The site on this bacterial PemK/MazF family toxin, part of a type II toxin-antitoxin system, posed a mixed chemical problem. Prolines, valines and aromatic rings offered nonpolar surface to cover, but among them lay charged side chains and backbone groups that are costly to take out of water without a partner.

Target sequence: MPITFHPRRGSILICDFDTGFQPPEMIKVRPVVVVSPRRRSGPGLCTVVPLSSVEPDPIELYHHRLSPVAYPPARGPIWAKCDMAATVSFARLDRIKVKLPNGQRQYLVYTMPVDDMTAIDSCLRIALGL

The starting binder was an antibody Fv: VH: QVQLQESGPGLVKPSETLSLTCTVSGFSETNVYDHWVRQAPGKGLEWLGVIEYDGQTYYNTPFTSRLTISVDTSKNQFSLKLSSVTAADTAVYYCARQDSNSHFHWGQGTLVTVSS VL: EIVLTQSPDFQSVTPKEKVTITCRASQSVWKFLHWYQQKPDQSPKLLIKHASILLSGIPSRFSGSGSGTDFTLTINSLEAEDAATYYCQQADKYPLTFGQGTKLEIK

The two are predicted to dock like this:
């Protein structure tokens, strides 16, 4: 179910890129990190960077390999692909579904570690030529 | 402020099960990875295993048949059971919690002696 | 299993001098290597995470560098309180592993 709150910068959510996106844009349901500041009002939009298990080839300066603990559901290396930043509506965003040790399911918003966010900031500047 | 404290018997007989509990205070439970590490007297650090936020466990190869790590989230505790112990299992046992920023928070350690 | 080999095993050092401890991984751990200090009868203390990030409260004389397989811990001006055993630890792949340790003593 789409989010109805304004996510904070560094929030990790699921984003549906299936409708309206065309290759080589991101086109699947993917985890993303929010890189725009939280807005308390205005249109339901935010800017996100996709997180991908596919190692870039070649690895560019605007790619960041996340720390192993940054995205708990991951089953291997995860990359923030800052050249694929996109502004999306909240209608594309949902919380991460997790299964707790007691068997219950919860829908959570993860927070990107501070050091990974700092690296993503640097990668975005490079990707955007800033 | 995060604090970890190991508790359990300091003396265990050979062939029995070593059982320890780590109690964590001052910390949120989400996105955590709970580890056990040991250090034999005068030796280096040896990683035993981990239980992840979702209950998944991974054990170091020599311990896969003897080690169980479990969590009780209602008590903010995680536990170690090491079966069929010998004198070679005499060590200081540390619990450690790895947080979402990759910081490891260590307990003070507890000496467990395996002796008749 | 990723084996971490530290060098040297032991070093006796004069105060105020520069100390360099190396850690070599048997396969790449990217930058996910940590350095610990352990004094007698104490738990390990994390000094540096992810090869080069100094933790809060750790003196600036400590620094770390490296990525992939070759890593270095540097103490730029040794203090008497730095006498301890130092361990590297990789946190990239299970099983997590530690180097064998480097014991640092004051002359």
């Amino acid at each position: 179910m789409p989010i109805t709150f304004h996510p904070r910068r560094g929030s990790i959510l699921i984003c549906d890129f299936d409708t309206g996106f065309q290759p080589p844009e991101m086109i699947k349901v993917r985890p993303v990190v929010v890189v725009s500041p939280r807005r308390r009002s205005g249109p339901g939009l935010c800017t996100v960077v996709p997180l991908s298990s596919v190692e870039p080839d070649p690895i560019e300066l605007y790619h960041h390999r996340l720390s192993p603990v940054a995205y708990p559901p991951a089953r291997g290396p995860i990359w923030a692909k800052c050249d694929m930043a996109a502004t999306v509506s909240f209608a594309r965003l949902d919380r991460i579904k997790v299964k707790l040790p007691n068997g219950q399911r919860q829908y959570l918003v993860y927070t990107m570690p501070v050091d990974d966010m700092t690296a993503i900031d640097s990668c975005l500047r490079i990707a955007l030529g800033l | 402020q995060v604090q970890l404290q190991e508790s359990g018997p300091g003396l265990v007989k050979p062939s029995e099960t070593l059982s320890l509990t780590c109690t964590v205070s001052g910390f949120s439970e989400t996105n955590v990875y709970d580890h056990w590490v040991r250090q034999a007297p005068g030796k280096g650090l040896e990683w035993l295993g981990v239980i992840e936020y979702d209950g998944q466990t991974y054990y170091n190869t020599p311990f896969t048949s003897r080690l169980t790590i479990s969590v009780d989230t209602s008590k903010n505790q995680f536990s170690l059971k090491l079966s069929s112990v010998t004198a070679a299992d005499t060590a200081v046992y540390y619990c450690a919690r790895q947080d979402s920023n990759s910081h490891f928070h260590w307990g003070q350690g507890t000496l467990v002696t395996v002796s008749s | 299993e990723i084996v971490l080999t530290q060098s040297p095993d032991f070093q006796s050092v004069t105060p105020k001098e520069k100390v360099t401890i190396t850690c070599r991984a048997s396969q790449s751990v990217w930058k996910f290597l940590h350095w610990y200090q352990q004094k007698p009868d104490q738990s390990p203390k994390l000094l540096i995470k992810h090869a080069s990030i100094l933790l809060s409260g750790i003196p600036s004389r400590f620094s770390g560098s490296g990525s992939g397989t070759d890593f270095t811990l540097t103490i730029n001006s040794l203090e008497a309180e730095d006498a301890a055993t130092y361990y590297c630890q990789q946190a990239d792949k299970y099983p997590l592993t530690f180097g064998q340790g480097t014991k640092l003593e004051i002359k």

All structures and outcomes here were computed, so they are plausible predictions that no measurement has verified. Binder residues are marked heavy or light, and numbering runs sequentially along each chain.

In the starting model, heavy Tyr33 and Gln98 lay against target Val69, heavy Tyr53 against target Pro72 and Val98, and heavy Asn31 against target Tyr110. Light Trp30, Phe32 and Asp92 gathered around target Arg65, light Lys49 and Ile53 met target Asp115, and heavy Asn101 hydrogen-bonded to the backbone of target Val114. Each candidate was compared with its parent, the best design at the time.

Carrying histidine in place of heavy Ser102, the binder was predicted to be severely impaired in binding. This CDR-H3 serine had only grazed target Ser67 and Val69, and with histidine the complex could not be modelled reliably. The position may have had too little room for a ring.

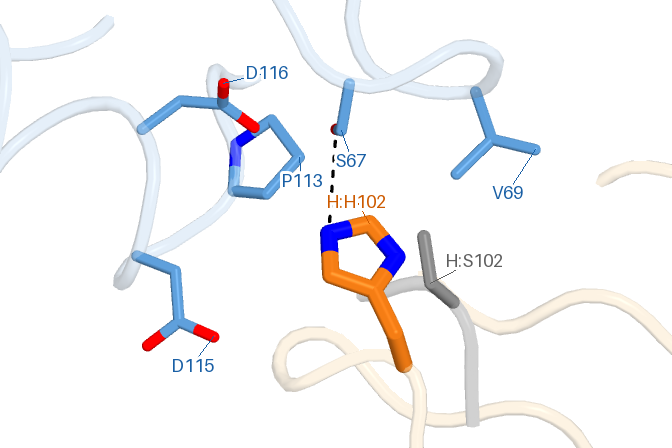
Histidine (orange) in place of heavy Ser102 (gray), with target Ser67, Val69, Pro113, Asp115 and Asp116 in blue. Only one of the repeated predictions is pictured each time, with dashes for its possible hydrogen bonds; the text goes by what most predictions agree on, which may be fewer bonds.

As a result of valine in place of light Ala91, predicted affinity was essentially neither gained nor lost. Both side chains made only glancing contact with target Pro68 from CDR-L3. Elsewhere, heavy Gln98 left target Val69 and heavy Asn101 lost its backbone hydrogen bond, without evident net cost. Alanine was retained.

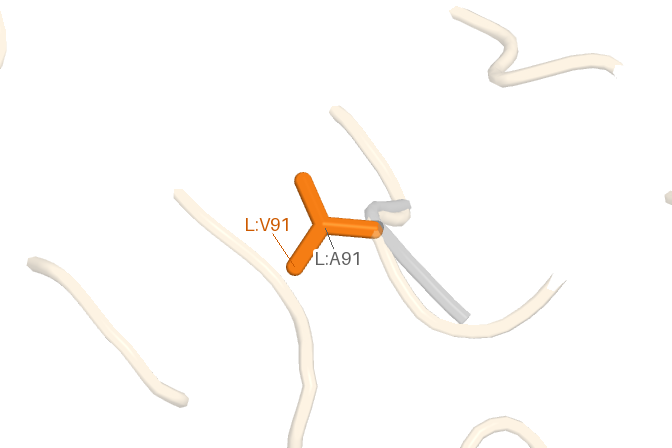
Valine in place of light Ala91, with no target residue near enough to draw.

When valine was put in place of heavy Asp99, the binder was expected to bind worse. The aspartate, in CDR-H3, had scarcely reached target Val69, and the mutant had no dependable placement on the toxin. So faint a contact did not explain the loss, although an effect on loop shape was possible.

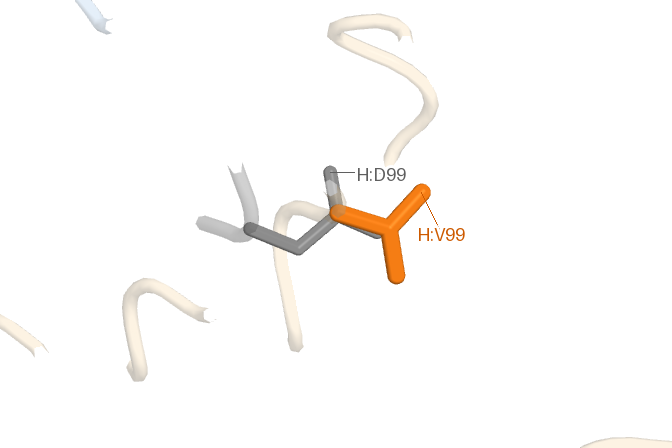
Valine in place of heavy Asp99, with no target residue within drawing range.

The candidate with tyrosine in place of light Phe32 showed roughly unchanged binding in the model. From CDR-L1, phenylalanine had rested against target Arg65, Ser67 and Pro68. Tyrosine covered target Leu66, Ser67 and Pro68 and hydrogen-bonded to the target backbone at Arg65, Leu66 and Ser67, while heavy Asn101 lost its bond to target Val114. That loss and the cost of desolvating a hydroxyl may have offset the new bonds. The parent stood.

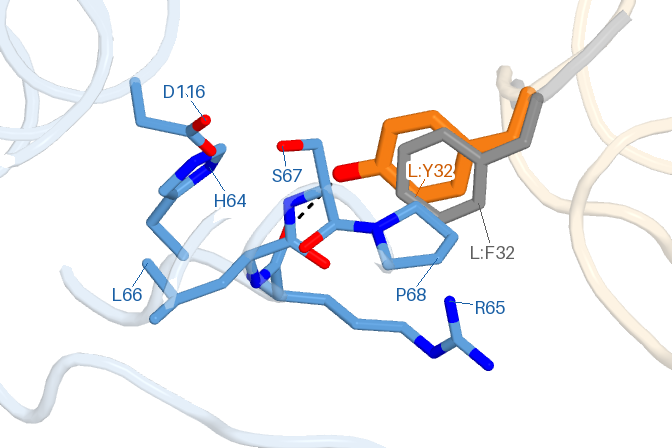
Tyrosine in place of light Phe32, beside the target stretch from His64 to Pro68 and target Asp116.

Within the binder, isoleucine in place of light Phe32 sharply decreased computed affinity. Where the ring had lain along target Arg65, Ser67 and Pro68, no trustworthy arrangement emerged. Hydrophobicity alone seemed insufficient, perhaps because a branched side chain could not reproduce the flat face shared by phenylalanine and tyrosine.

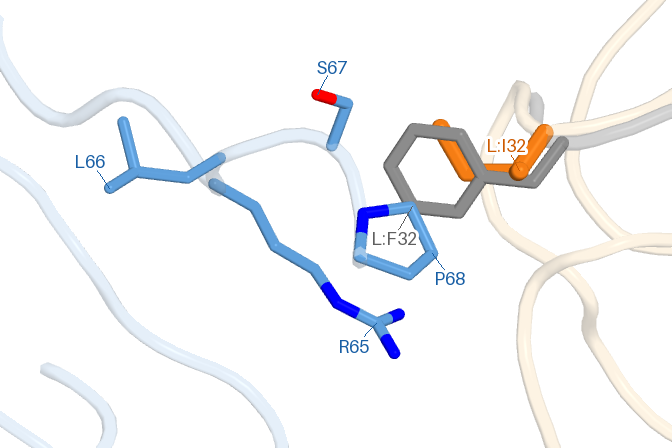
Isoleucine in place of light Phe32, with target Arg65, Leu66, Ser67 and Pro68.

Carrying glutamate in place of light Phe32, the binder was greatly impaired in predicted binding. An acid might in principle have paired with target Arg65, but the model found no convincing complex to replace the ring's contacts. Together, the mutations here suggested a need for an aromatic side chain.

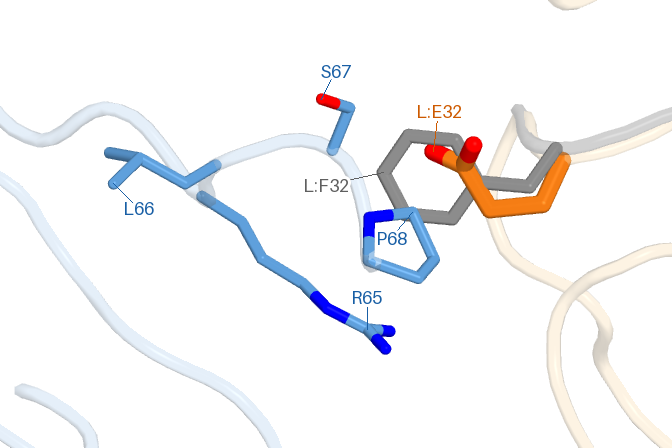
Glutamate in place of light Phe32, overlaid on the parent's pose, with target Arg65, Leu66, Ser67 and Pro68.

As a result of threonine in place of heavy Asp54, a great deal of predicted affinity was gained. In CDR-H2, aspartate had brushed target Lys99 and Pro101, whereas threonine lightly touched target Pro72, Leu100, Pro101 and Tyr110. Neither made a firm contact, so the benefit may have come partly from removing a charge from largely nonpolar surroundings. This candidate became the parent.

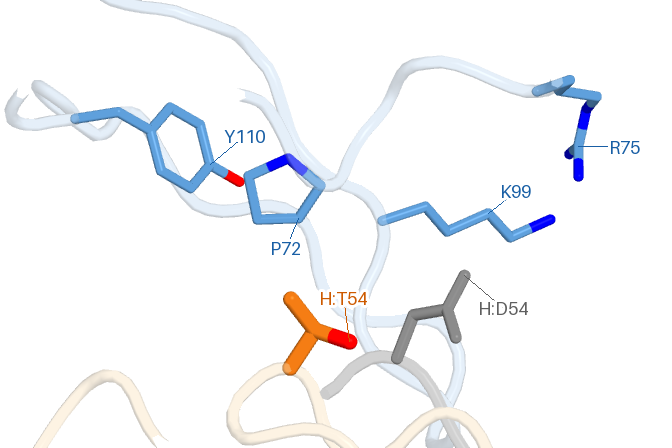
Threonine in place of heavy Asp54, with target Pro72, Arg75, Lys99 and Tyr110.

When glutamine was put in place of heavy Asn101, the binder was expected to bind far worse. The CDR-H3 asparagine had hydrogen-bonded to the backbone of target Val114, but the longer amide merely leaned on that residue. Heavy Glu52 took over from heavy Tyr53 at target Pro72, and heavy Thr54 settled against target Leu108 and Tyr110. In this parent, the extra methylene apparently could not be accommodated with the hydrogen bond intact.

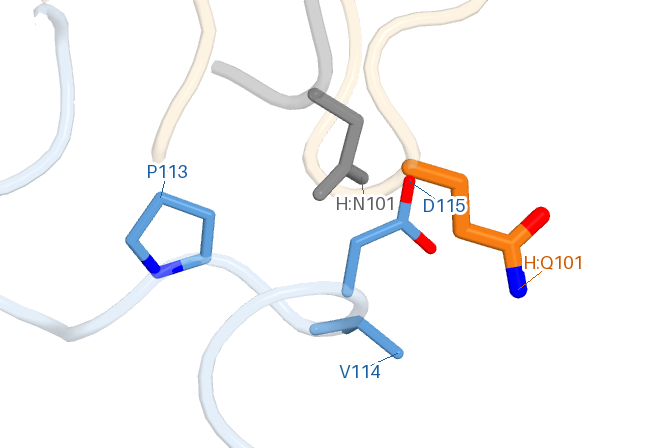
Glutamine in place of heavy Asn101, with target Pro113, Val114 and Asp115.

The candidate with asparagine in place of light Lys49 showed poorer modelled binding. This framework lysine had formed a salt bridge with target Asp115, while asparagine kept no consistent contact with the toxin. Being shorter and neutral, it presumably lacked both the reach and the charge to partner the carboxylate.

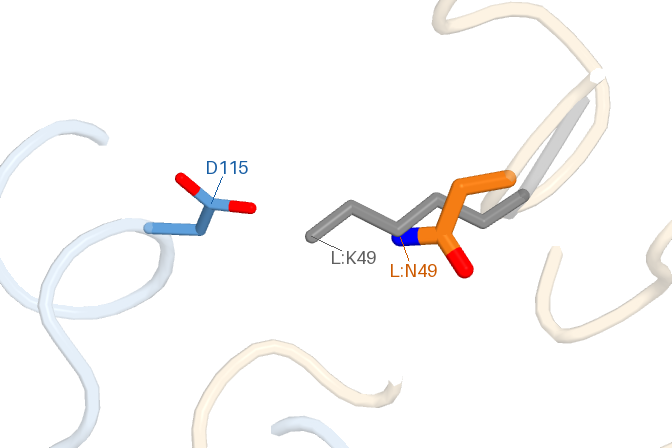
Asparagine in place of light Lys49, with target Asp115.

Within the binder, leucine in place of light Asp92 greatly decreased predicted affinity. The aspartate had made a salt bridge from CDR-L3 to target Arg65, and the mutant could not be positioned with confidence. Leucine has a similar branched outline but no charge, which pointed to the ion pair as the important feature.

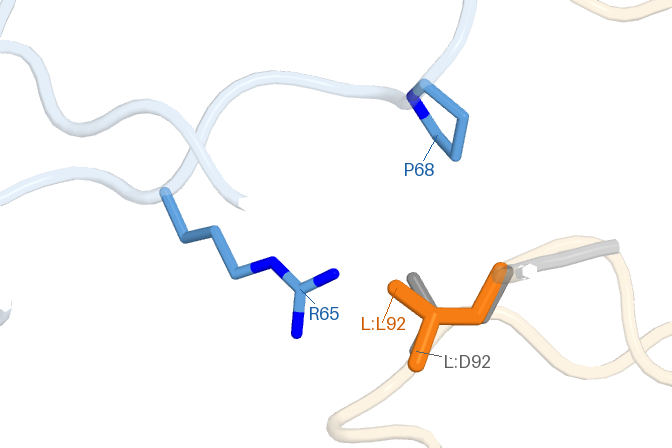
Leucine in place of light Asp92, overlaid on the parent's pose, with target Arg65 and Pro68.

Carrying serine in place of heavy Thr54, the binder was impaired in computed binding. Serine sat against target Tyr110, where threonine had made light contacts spread over target Pro72, Leu100, Pro101 and Tyr110. Since both are neutral alcohols, charge removal was probably not all that mattered here. Threonine's methyl group may have added nonpolar surface or steadied the loop, and threonine stayed.

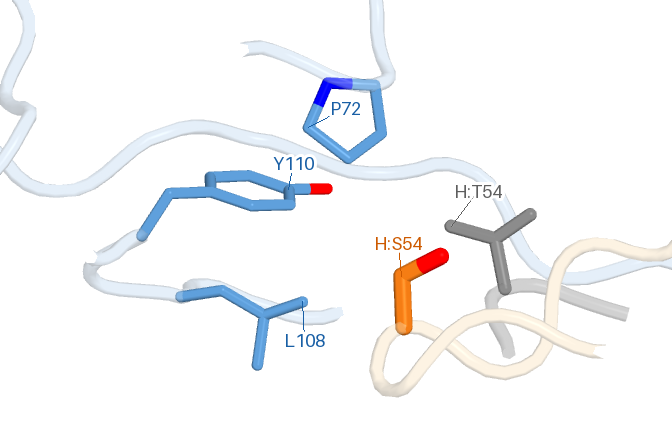
Serine in place of heavy Thr54, with target Pro72, Leu108 and Tyr110.

As a result of isoleucine in place of heavy Asn31, affinity was gained in the model. In the parent, this CDR-H1 asparagine no longer held a steady contact, whereas isoleucine pressed against target Tyr110. Heavy Tyr53 also gained contact with target Leu108 and a hydrogen bond to target Tyr110, and heavy Tyr58 bonded to target Arg75, although heavy Tyr33 lost a hydrogen bond to the backbone of target Val69. A nonpolar partner plausibly suited the target's ring and helped its neighbours settle. The mutation was carried forward.

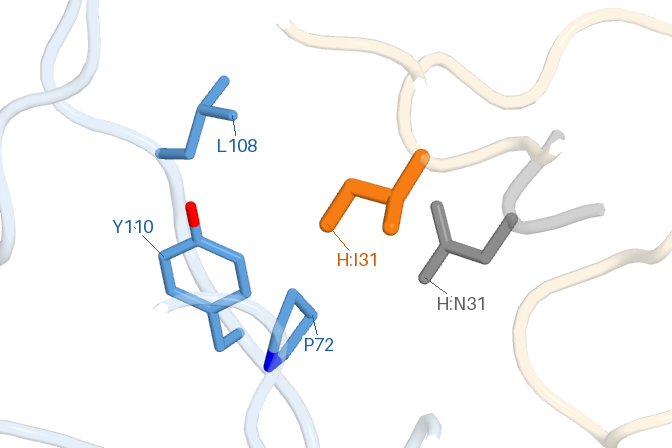
Isoleucine in place of heavy Asn31, with target Pro72, Leu108 and Tyr110.

When lysine was put in place of light Ile53, the binder was expected to bind about equally well. The CDR-L2 isoleucine had lain against target Asp115, and lysine only skimmed it, forming no salt bridge despite its opposite charge. The flexible amine may have remained in water. Isoleucine was kept.

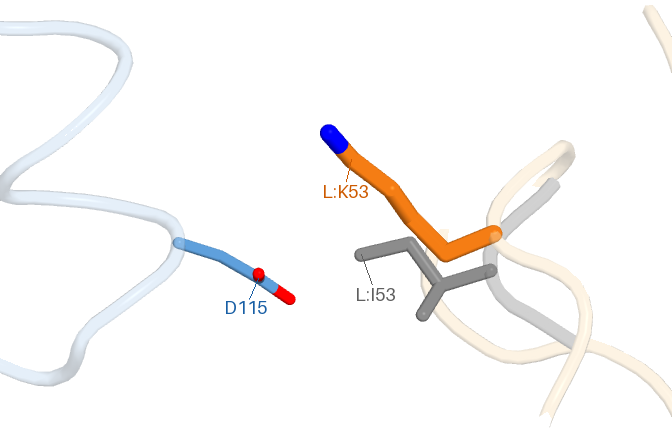
Lysine in place of light Ile53, with target Asp115.

The candidate with glutamine in place of heavy Asn101, now made alongside heavy Ile31, showed better predicted binding. In this parent, asparagine had only marginal contact with target Pro113 and Val114. Glutamine fitted against the proline and hydrogen-bonded to the valine's backbone. The mutation that had earlier broken this bond thus restored it, possibly because heavy Ile31 had shifted the binder's seating enough to make the extra length useful. This became the parent.

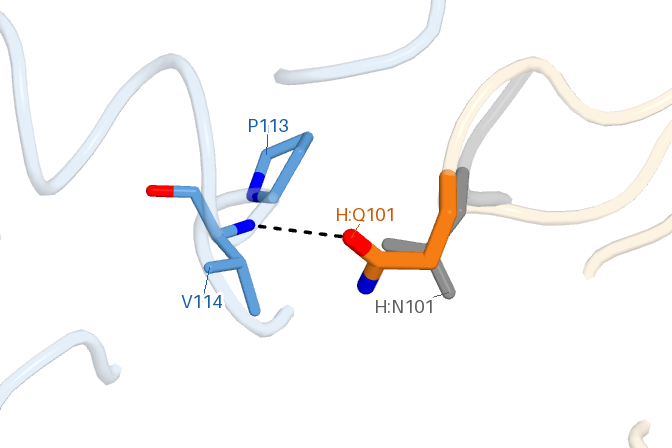
Glutamine in place of heavy Asn101, with target Pro113 and Val114.

Within this new parent, valine in place of heavy Asp99 decreased computed affinity. Aspartate's faint contact with target Val69 disappeared. Heavy Ile31 reached target Pro72, but heavy Tyr53 left target Leu108, and heavy Gln101 lost its hold on target Pro113 and Val114. Unfavorable in both backgrounds, the mutation suggested that aspartate supported the conformation of CDR-H3.

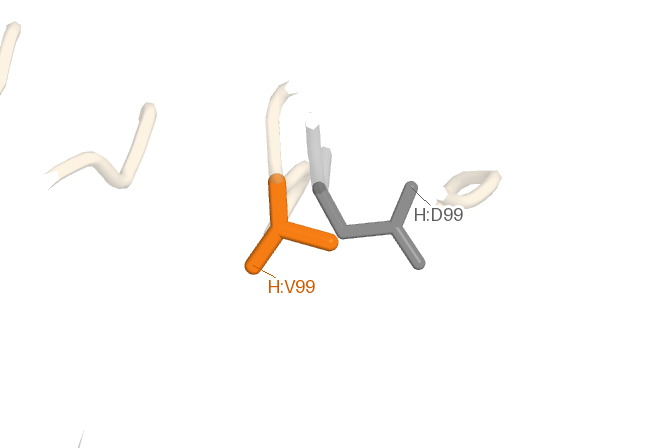
Valine in place of heavy Asp99, with no target residue close enough to appear.

Carrying tyrosine in place of heavy Gly55, the binder was practically unchanged in predicted binding. Glycine had just reached target Pro101 from CDR-H2, and the much larger tyrosine only brushed target Leu100 and Pro101. There seemed to be room for a ring but little for it to grip, and glycine remained.

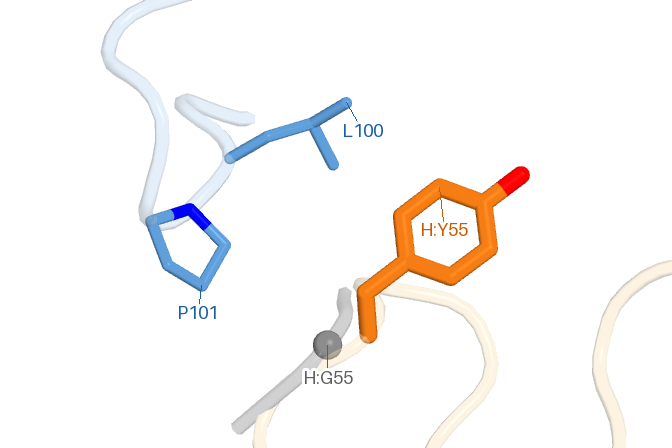
Tyrosine in place of heavy Gly55, with target Leu100 and Pro101.

As a result of phenylalanine in place of heavy Tyr33, predicted affinity was gained. The CDR-H1 tyrosine had rested on target Val69, and phenylalanine covered both that valine and target Pro72. Tyrosine's hydrogen bond to the target backbone had already gone when heavy Ile31 arrived, so dropping the hydroxyl probably cost little and let the ring sit better on this nonpolar patch. The mutation was kept.

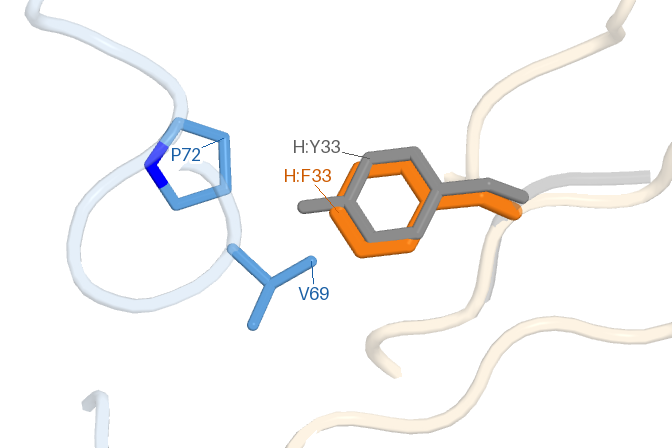
Phenylalanine in place of heavy Tyr33, with target Val69 and Pro72.

That candidate was the best overall, with a confidently modelled interface and far better predicted binding than the starting design. It combined heavy Ile31, Phe33, Thr54 and Gln101 with an unchanged light chain.

Final sequence: VH: QVQLQESGPGLVKPSETLSLTCTVSGFSETIVFDHWVRQAPGKGLEWLGVIEYTGQTYYNTPFTSRLTISVDTSKNQFSLKLSSVTAADTAVYYCARQDSQSHFHWGQGTLVTVSS VL: EIVLTQSPDFQSVTPKEKVTITCRASQSVWKFLHWYQQKPDQSPKLLIKHASILLSGIPSRFSGSGSGTDFTLTINSLEAEDAATYYCQQADKYPLTFGQGTKLEIK

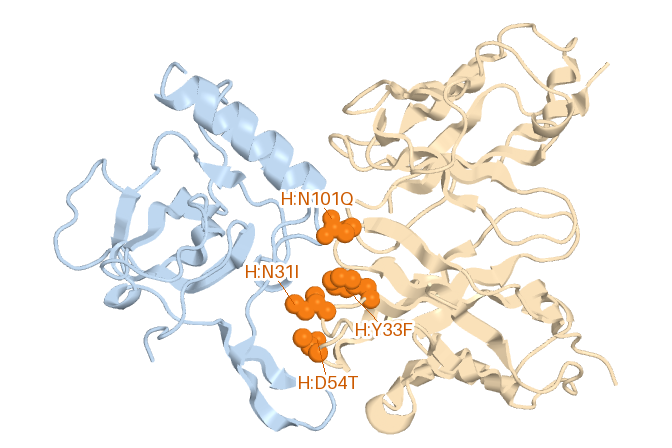
The whole final complex, with the target in pale blue, the binder in pale orange and the side chains that differ from the start as orange spheres.

On the heavy side, the predictions favored nonpolar cover for the target's nonpolar surface: isoleucine at heavy 31 against target Leu108 and Tyr110, and phenylalanine at heavy 33 over target Val69 and Pro72. Nearby, heavy 54 preferred threonine to aspartate or serine. Heavy 101 did best with an amide able to reach the backbone of target Val114, and glutamine was favored there only once heavy Ile31 was present. The final model also placed heavy Tyr53 on target Pro72 and Tyr110, heavy Glu52 and Tyr58 at target Arg75, and light Trp30 on target Arg65 and Trp79, though no mutation tested those positions.

On the light side, the predictions favored an aromatic ring at light 32 along target Arg65 to Pro68, an acid at light 92 for target Arg65, and lysine at light 49 for target Asp115. Added bulk at light 91 or heavy 55 and added positive charge at light 53 brought no clear benefit. The changes they weighed against were removing either light-chain salt bridge, giving up the ring at light 32, and putting valine at heavy 99 or histidine at heavy 102, where the original aspartate and serine were favored despite hardly meeting the target.